The site on HsaB, the reductase subunit of an actinomycete flavin-dependent monooxygenase, posed a problem of mixed chemistry. Arginines and a lysine lay close to serine hydroxyls, exposed backbone and a hydrophobic patch, so a binder had to cover nonpolar surface without stranding the polar groups beside it.

The target sequence: MLTTPPPVTDPAELRRAYGCFPSGVAALCALGGDGVPIGMAVSSFTSVSLAPPLVSACVQDVSSTWPRLRARDRIGVSILAEGHGDACIALSRKHGDRFAGIGWDATADGAVFVHGAAAWLDCVVHDEVTAGDHTIVVFRIAGAVADAGIEPLVFHGSRFRPLSIG

The starting design, an 87-residue minibinder: MSLEEEAYRLLLKAVDDYDGLFPNPEEAAYVIAGILIEEARRRGLDPEEVVEALERVMRRLRREEDEDDFGEMLYDAARQAVRELRQ

Computed backbone of the complex, before any changes:
């Protein structure tokens, strides 16, 4: 008979459990109203549905960046590649030019994509669901390009890791 | 200003500059460590010397640290920065 896992009484135990799950990184990016790119990195990206084509990401409710992205008609989602560790760090900073040193392009509709990403998803917001201290944002994919030959950026065991022969 | 004081101020600035996007604290600490290393380089400081000085500062601060999440995040970020440079 399986013993019930103990209740969570220490936040450190919860954080340890979260760290057991490997994550990728996606960049959510768009042109601002002034033509300057806006972006943020998230590790909570998940596929949701094929029909309709949906993906999701969790954003913190206190994010100063998400309200600016939410105001845009199109949001480009870039699934970051193995070599994008520096881009992930840059997109996680509050101050300065987040896109300095990042190659990017924009579509006519204002979606922004990071050069060299494993996939580009041209998205609109489909739904938002409040979930504790985060909001789950569901995106509908209007268009997609992917290159399966590009290795993804993966976080596990307190570091970014290459996918290796396993 | 001593290198220790400068390194600690850089860590505080890195924590302040972090947008708080990852719910996993180990991911947050890794990113904050990256910000710290980048800022040290931008200021012409040797990241290895900064990390060594920070290591000394954090040993002292651990005795005084409360169990709140901010203090633990600060310590985790400093520890991660040391690991990044010494791997």
């Amino acid at each position: 008979m399986l013993t019930t896992p103990p209740p969570v009484t220490d936040p450190a135990e919860l954080r340890r459990a979260y760290g057991c799950f490997p994550s990728g990184v996606a960049a959510l990016c768009a042109l601002g109203g002034d033509g300057v790119p806006i972006g943020m990195a998230v590790s909570s990206f998940t596929s949701v549905s094929l029909a309709p084509p949906l993906v999701s990401a969790c954003v913190q409710d206190v994010s100063s960046t998400w309200p600016r992205l939410r105001a845009r008609d199109r949001i480009g989602v870039s699934i970051l590649a193995e070599g994008h560790g520096d881009a992930c760090i840059a997109l996680s900073r509050k101050h300065g030019d987040r896109f300095a040193g990042i190659g990017w392009d924009a579509t006519a509709d204002g979606a922004v994509f990071v050069h060299g990403a494993a996939a580009w998803l041209d998205c609109v917001v489909h739904d938002e669901v409040t979930a504790g201290d985060h909001t789950i944002v569901v995106f509908r994919i209007a268009g997609a390009v992917a290159d399966a030959g590009i290795e993804p950026l993966v976080f596990h065991g307190s570091r970014f890791r290459p996918l290796s022969i396993g | 200003m001593s290198l220790e004081e400068e390194a600690y101020r850089l860590l505080l600035k890195a924590v302040d500059d972090y947008d708080g996007l990852f719910p996993n604290p180990e991911e947050a600490a890794y990113v904050i460590a990256g910000i710290l290393i980048e800022e040290a380089r931008r200021r012409g400081l040797d990241p290895e010397e900064v990390v060594e000085a920070l290591e000394r500062v954090m040993r002292r601060l651990r005795r005084e640290e409360d169990e709140d999440d901010f203090g633990e995040m600060l310590y985790d970020a400093a520890r991660q920065a040391v690991r990044e440079l010494r791997q």

Nothing was tested at the bench, and all structures and effects on binding were computed.

At the start, binder residues 16 to 22, running from the end of helix 1 into a loop, met the target's S92 to H95 stretch and the strand around A41. Helix 2 lay against target I89, R93, F155 and F160, and helix 4 reached target R15 and S158. Each variant was made from the best design so far, called the parent.

D17Y was predicted to be severely damaging. The aspartate had formed a salt bridge with target R93 and hydrogen bonds to the backbone of K94 and H95. With tyrosine, the model could not place the binder reliably, so there were no new contacts to read. Presumably a large neutral ring could not replace a short carboxylate fitted against that loop.

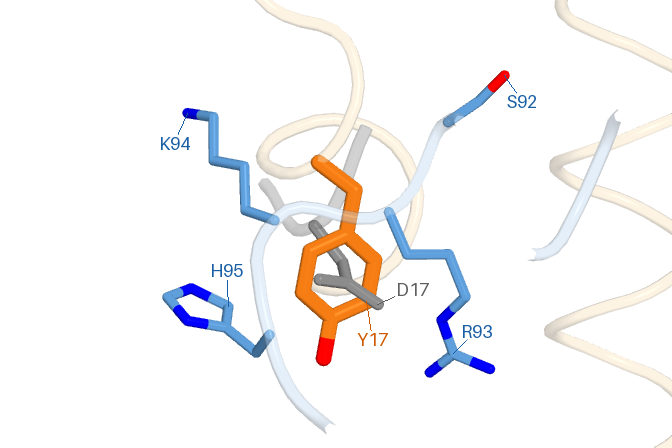
D17Y near target R93, K94 and H95, with the variant laid onto the parent's pose, the old side chain gray, the new one orange and target residues blue. The close-ups each come from a single predicted structure, whose polar contacts are dashed; the text counts only contacts that most of the models share.

D16E/E26D outperformed the parent in silico and replaced it. The longer E16 kept its backbone hydrogen bond to target K94 and added a bond to H95. The shorter D26 still bonded to target S158 and now also rested against F155. Both changes preserved charge, which suggested a benefit from adjusted reach, though neither was tested alone.

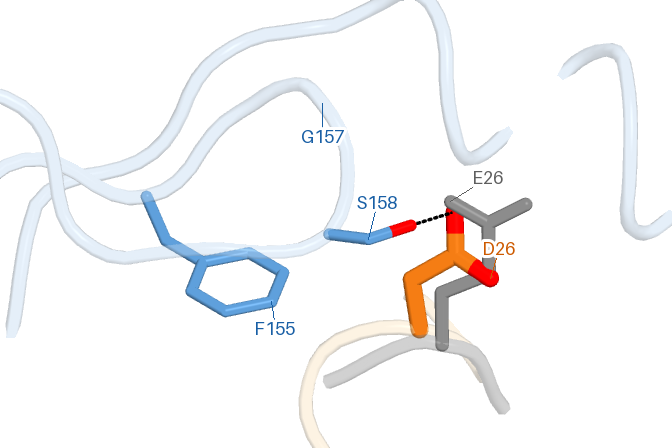
E26D beside target F155, G157 and S158.

P25D, at the start of helix 2, was a predicted loss. Proline had leaned on target R15, and aspartate kept that contact and added a salt bridge, while binder R42 came near the like charge of target R93. Proline's rigidity may have been worth more here than an extra ion pair.

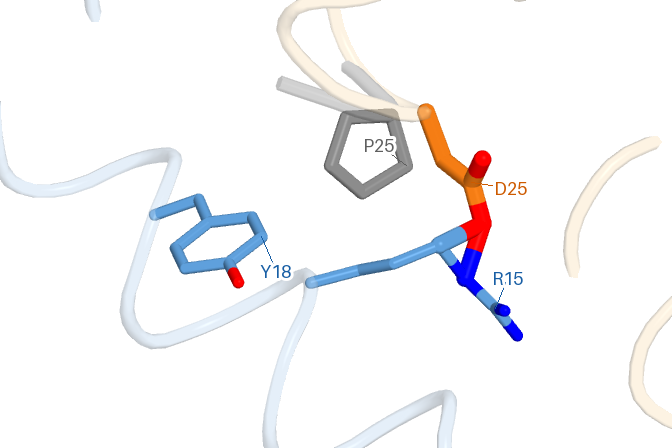
P25D next to target R15 and Y18.

L21Q/E72Q/Q80K was predicted to be neutral and was not kept. In the binder's loop, leucine had only grazed target Q60, whereas glutamine lay against M40, V42 and Q60 and bonded to the Q60 backbone. On helix 4, K80 gave up a hydrogen bond to the backbone of target S158, and position 72 had no lasting contact either way. Gains and losses may have cancelled.

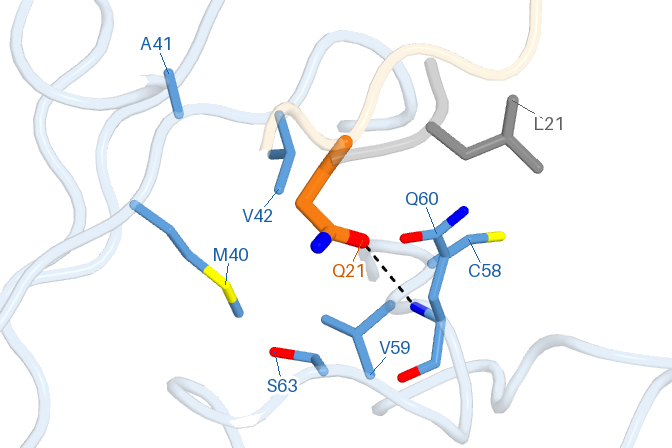
L21Q among target M40, V42, V59 and Q60.

L21S on its own was predicted to be beneficial, and this variant became the parent. Serine settled against target V59 and Q60 and made a hydrogen bond to the Q60 backbone that leucine's side chain could not offer. Nearby, binder D19 gained bonds to target S64, although D26 lost its bond to target S158. A small polar residue seemed to seat the loop better along this strand.

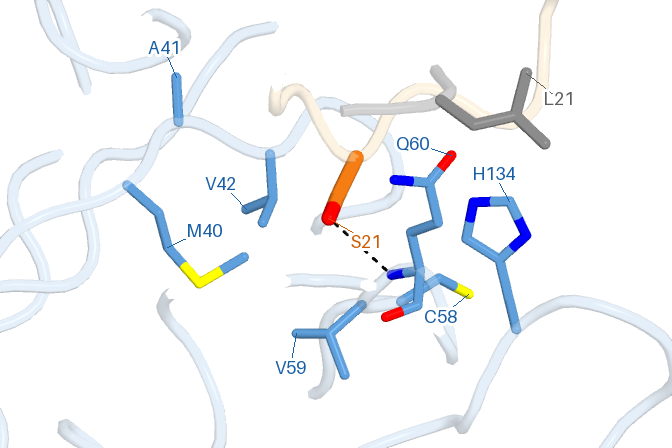
L21S with target M40, V59, Q60 and H134.

With E27Y, the design was less likely to bind, by the model. This helix 2 glutamate had hydrogen-bonded to target S23 and S43. Tyrosine touched more of the target, including V25, C88 and F160, but made neither bond, and the binder's loop lost hydrogen bonds to target S64 and Q60. The added nonpolar contact apparently did not repay the polar pairing it displaced.

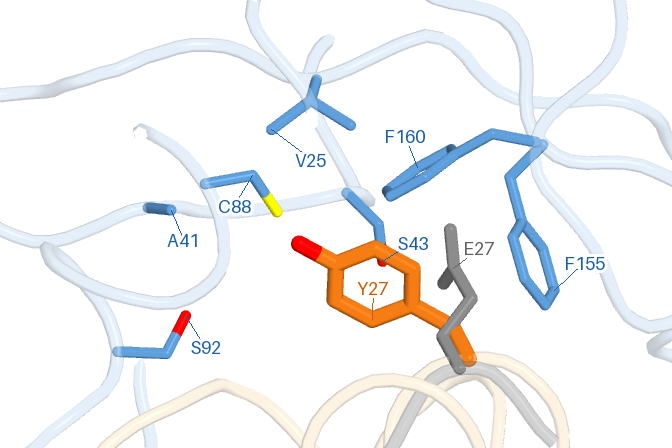
E27Y among target V25, S43, C88, F155 and F160.

E38A/Q80K made no real difference in silico, so the parent stayed. Alanine removed a helix 2 salt bridge to target R93, but also relieved a close approach to the like charge of target D86. K80 bonded to target S158 in place of glutamine's bond to that residue's backbone. Each change could have been a roughly even trade.

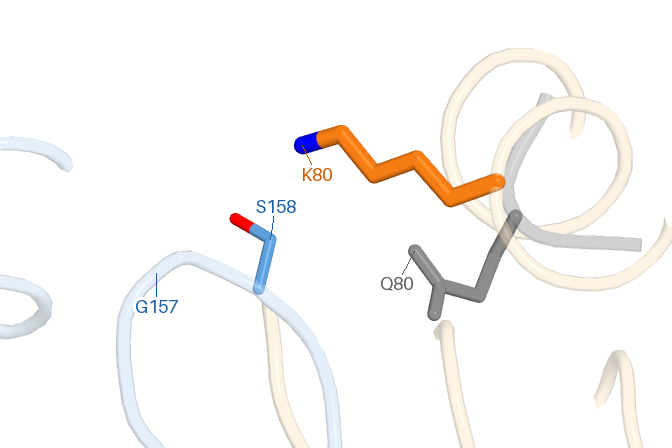
Q80K near target G157 and S158, with the parent laid onto the variant's pose.

V31L/I35D/E72W underperformed badly in silico. On helix 2, residue 31 shifted from target I89 to C88 and F160, while D35 gained a salt bridge to target R93 and touched I89. W72 lost the salt bridge that glutamate made with target R15 in this parent. Binder D17 also lost its hold on target R93 and a bond to the K94 backbone. The new aspartate may have competed for the arginine, but the three changes could not be separated.

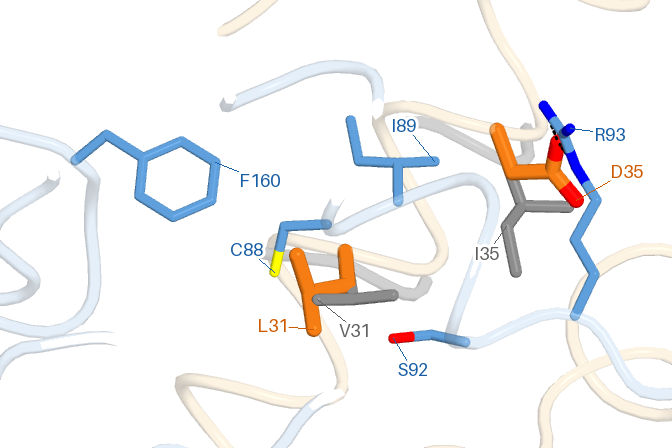
V31L and I35D facing target C88, I89, R93 and F160.

G20A/G34N/R41E was predicted to be tolerated, without an advantage, and was set aside. A20 kept the backbone bond to target Q60 and brought a methyl group against A41 and S92. On helix 2, N34 made fuller contact with target I89, while position 41 stayed off the interface. Binder S21 also gained backbone bonds to target A41 and S43, so the contacts did not explain the lack of improvement.

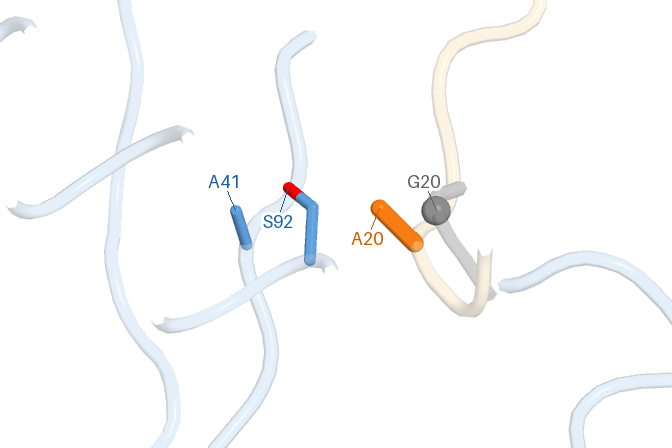
G20A beside target A41 and S92.

P25I/I35L was predicted to be deleterious. Locally little seemed amiss, since I25 still met target R15, and L35 touched target I89 as well as R93. Binder D17, however, again lost its salt bridge to R93 and a bond to the backbone of target K94. Both variants that altered position 35 had now disturbed D17, hinting that isoleucine's shape helped position the arginine, though losing the proline could also have mattered.

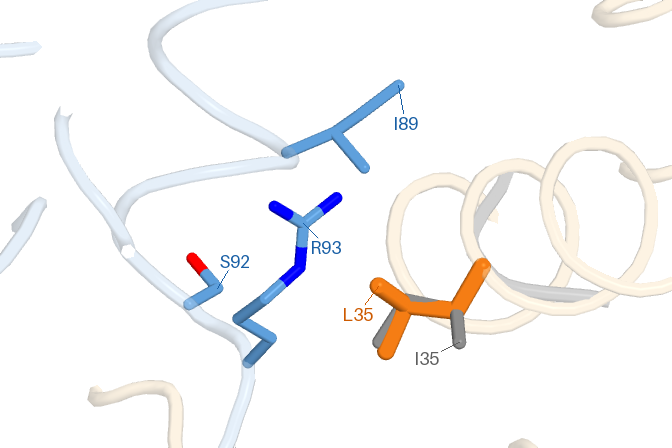
I35L against target I89, S92 and R93.

D17S/S21D/D26E also came out as a predicted loss. S17 retained only the main-chain bond to target K94. D21 kept serine's contacts and added target M40 and a hydrogen bond to H134, while E26 exchanged contact with target F155 for a bond to S158. Given the D17Y result, the missing carboxylate at 17 was the likeliest cause.

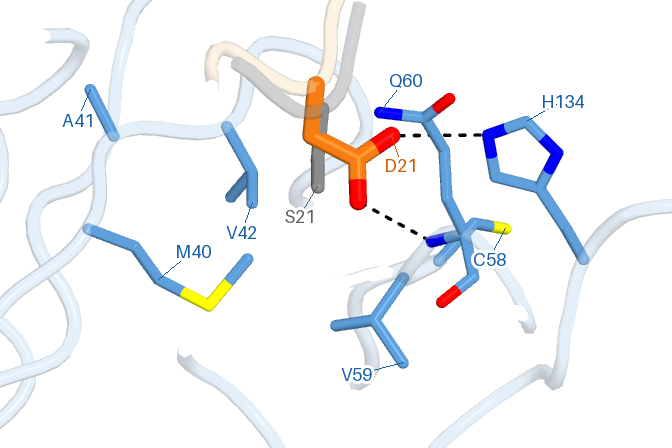
S21D with target M40, V59, Q60 and H134.

V31I/M73L/Q80A gave a predicted gain, and all three changes were carried forward. With one more carbon, I31 kept valine's contact with target I89 and reached F155, which binder F22 now touched too. On helix 4, position 73 had no persistent target contact before or after, and A80 dropped the bond to the backbone of target S158. Better filling of the hydrophobic patch was a plausible reason, although effects within the binder's own fold could have contributed.

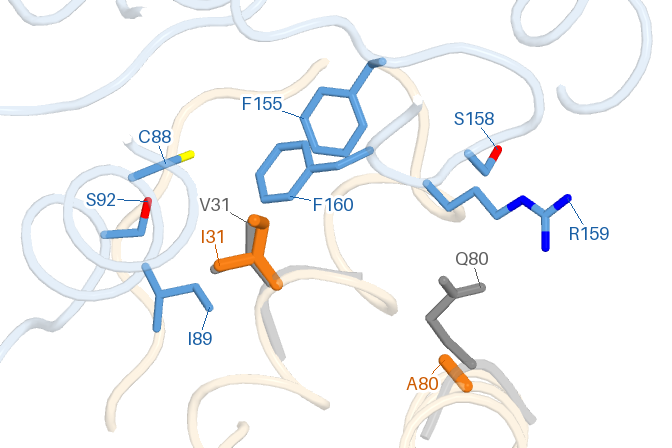
V31I and Q80A with target I89, F155 and S158.

F22W/D26N/D76E was far less likely to bind, by the model. The loop's phenylalanine had nestled among target A41, V42, S43, C88 and F155. Tryptophan reached target V25 and bonded to S92 but left V42 and F155, and binder D19 lost bonds to target S64 and T65. N26 traded a salt bridge with target R15 for a bond to its backbone, and position 76 lost a marginal contact with the same arginine. The bulkier ring may have displaced the loop, with the lost charge adding to the cost.

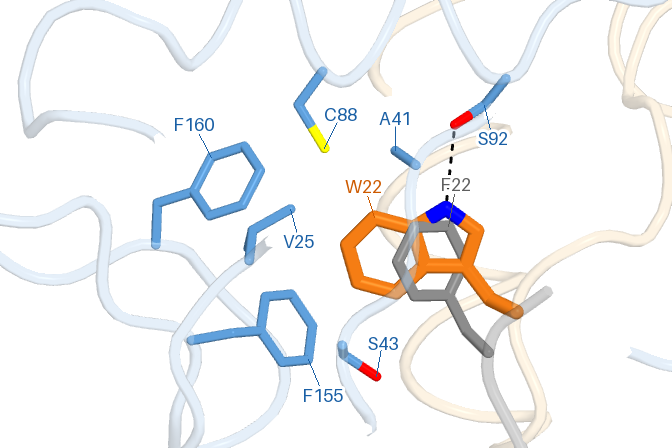
F22W among target V25, A41, S43, C88 and S92.

Y18F/R83E/E84D performed on a par with the parent in silico and was not adopted. Binder residue 18 lay against target S92 with or without its hydroxyl, suggesting that the ring sufficed. Positions 83 and 84, on helix 4, made no stable contact in either form.

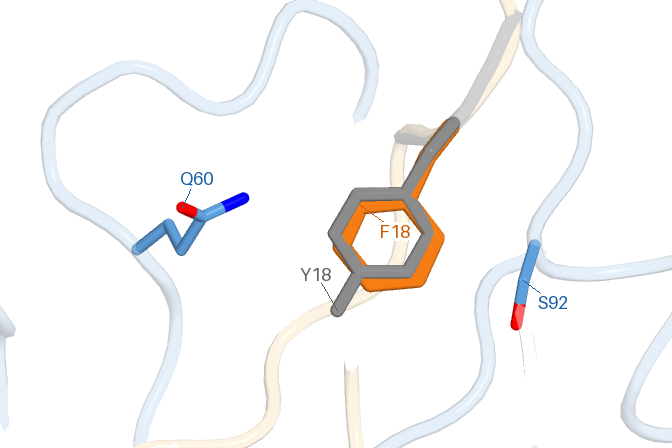
Binder Y18F near target Q60 and S92.

P25V/I31E brought a large predicted loss. The parent's P25 had rested on target R15, and its I31 on target I89 and F155, but no dependable binding arrangement emerged for the variant. Burying a carboxylate against those nonpolar side chains would be costly, which made I31E the stronger suspect, though the proline was removed as well.

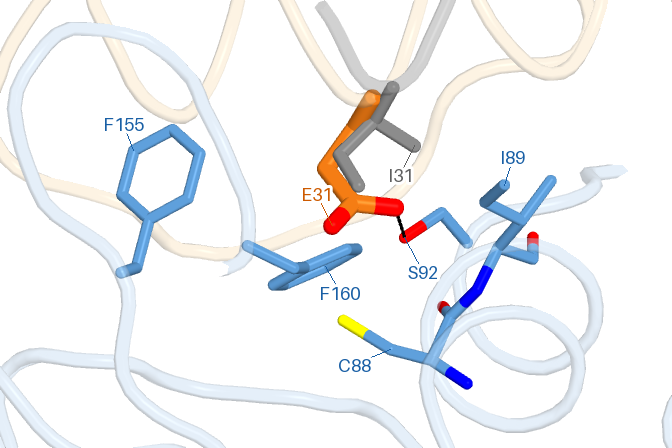
I31E with target I89, F155 and F160.

P23H/Y30F/I31V underperformed the parent in silico. In the loop, H23 touched target H134 as proline had, and on helix 2, F30 kept tyrosine's contacts with target F155, R159 and F160. V31, however, lost target F155 and only brushed I89, while binder D19 lost bonds to target S64 and T65. This fitted a preference for isoleucine at 31 without isolating it.

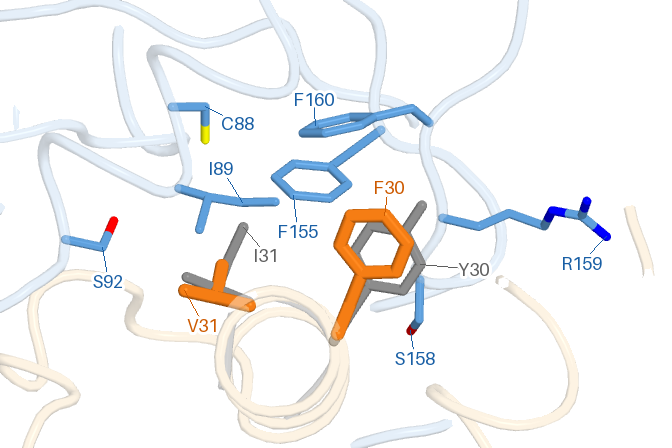
Y30F and I31V facing target I89, F155, R159 and F160.

The single change D19W was predicted to be strongly deleterious. This loop aspartate had formed a salt bridge with target R98 and hydrogen bonds to S64 and T65. Tryptophan kept a bond to S64 and the main-chain bond to target S92, but lost R98 and T65, and binder G20 let go of target Q60. That polar, positively charged niche appeared to need a compact anion.

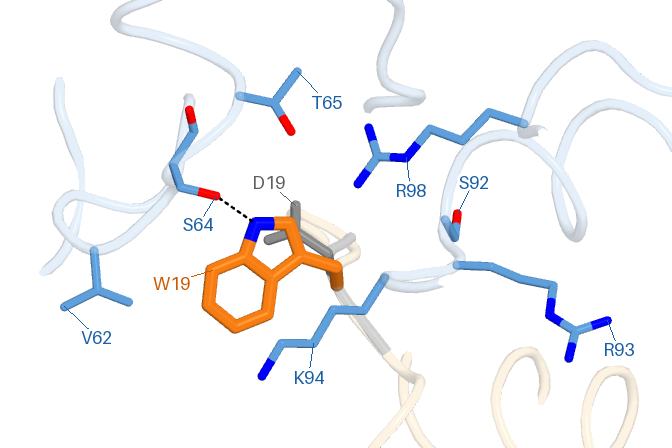
D19W among target S64, T65, K94 and R98.

For Y18F/G20A the prediction was neutral, and the parent was retained. Binder F18 stayed against target S92, which A20 now touched too. The backbone bond from position 20 to target Q60 was lost while binder S21 gained one to target A41, so the loop seemed to absorb the methyl group by exchanging partners.

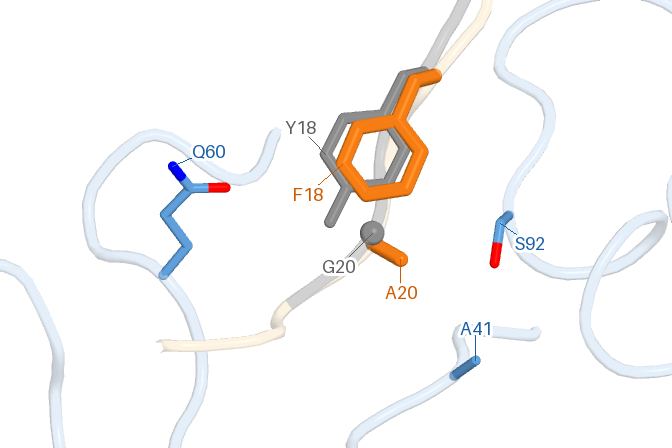
Binder G20A and Y18F with target A41, Q60 and S92.

The best design overall carried D16E/L21S/E26D/V31I/M73L/Q80A. It far outperformed the starting design in silico, and its interface was modelled with confidence.

Its sequence: MSLEEEAYRLLLKAVEDYDGSFPNPDEAAYIIAGILIEEARRRGLDPEEVVEALERVMRRLRREEDEDDFGELLYDAARAAVRELRQ

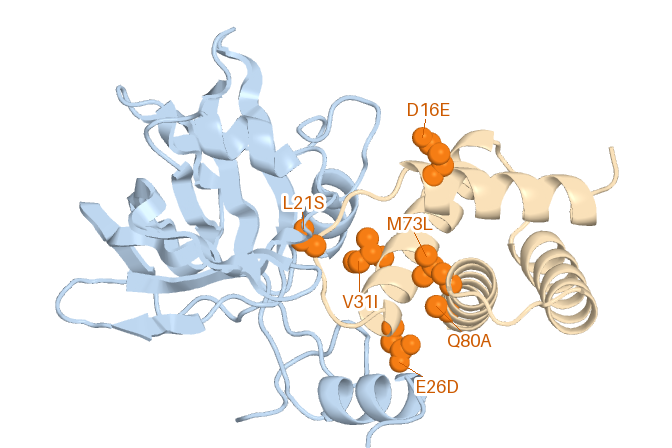
The whole final complex, with the target pale blue, the binder pale orange and the side chains that differ from the start as orange spheres.

Against this target, the predictions favored an interface carried by binder residues 16 to 22 and one face of helix 2. Acidic side chains with specific partners had the clearest support: D17 for target R93 and the adjoining backbone, D19 for target S64, T65 and R98, and E27 for target S43. A large aromatic at any of these positions was a predicted loss. Single changes also favored a small hydrogen-bonding serine over leucine at 21, and proline over aspartate at 25.

Less directly, the combined changes pointed to phenylalanine rather than tryptophan at 22, isoleucine at 31 between target I89 and F155, and isoleucine at 35 beside target R93, with no acid at either of the last two. They also supported glutamate at 16 and aspartate at 26. Binder positions 18, 20, 34, 38 and 80 tolerated the substitutions tried. An extra salt bridge or broader contact was no guarantee of improvement, and the model favored modest adjustments of size and polarity that left the bonds around D17 and D19 intact.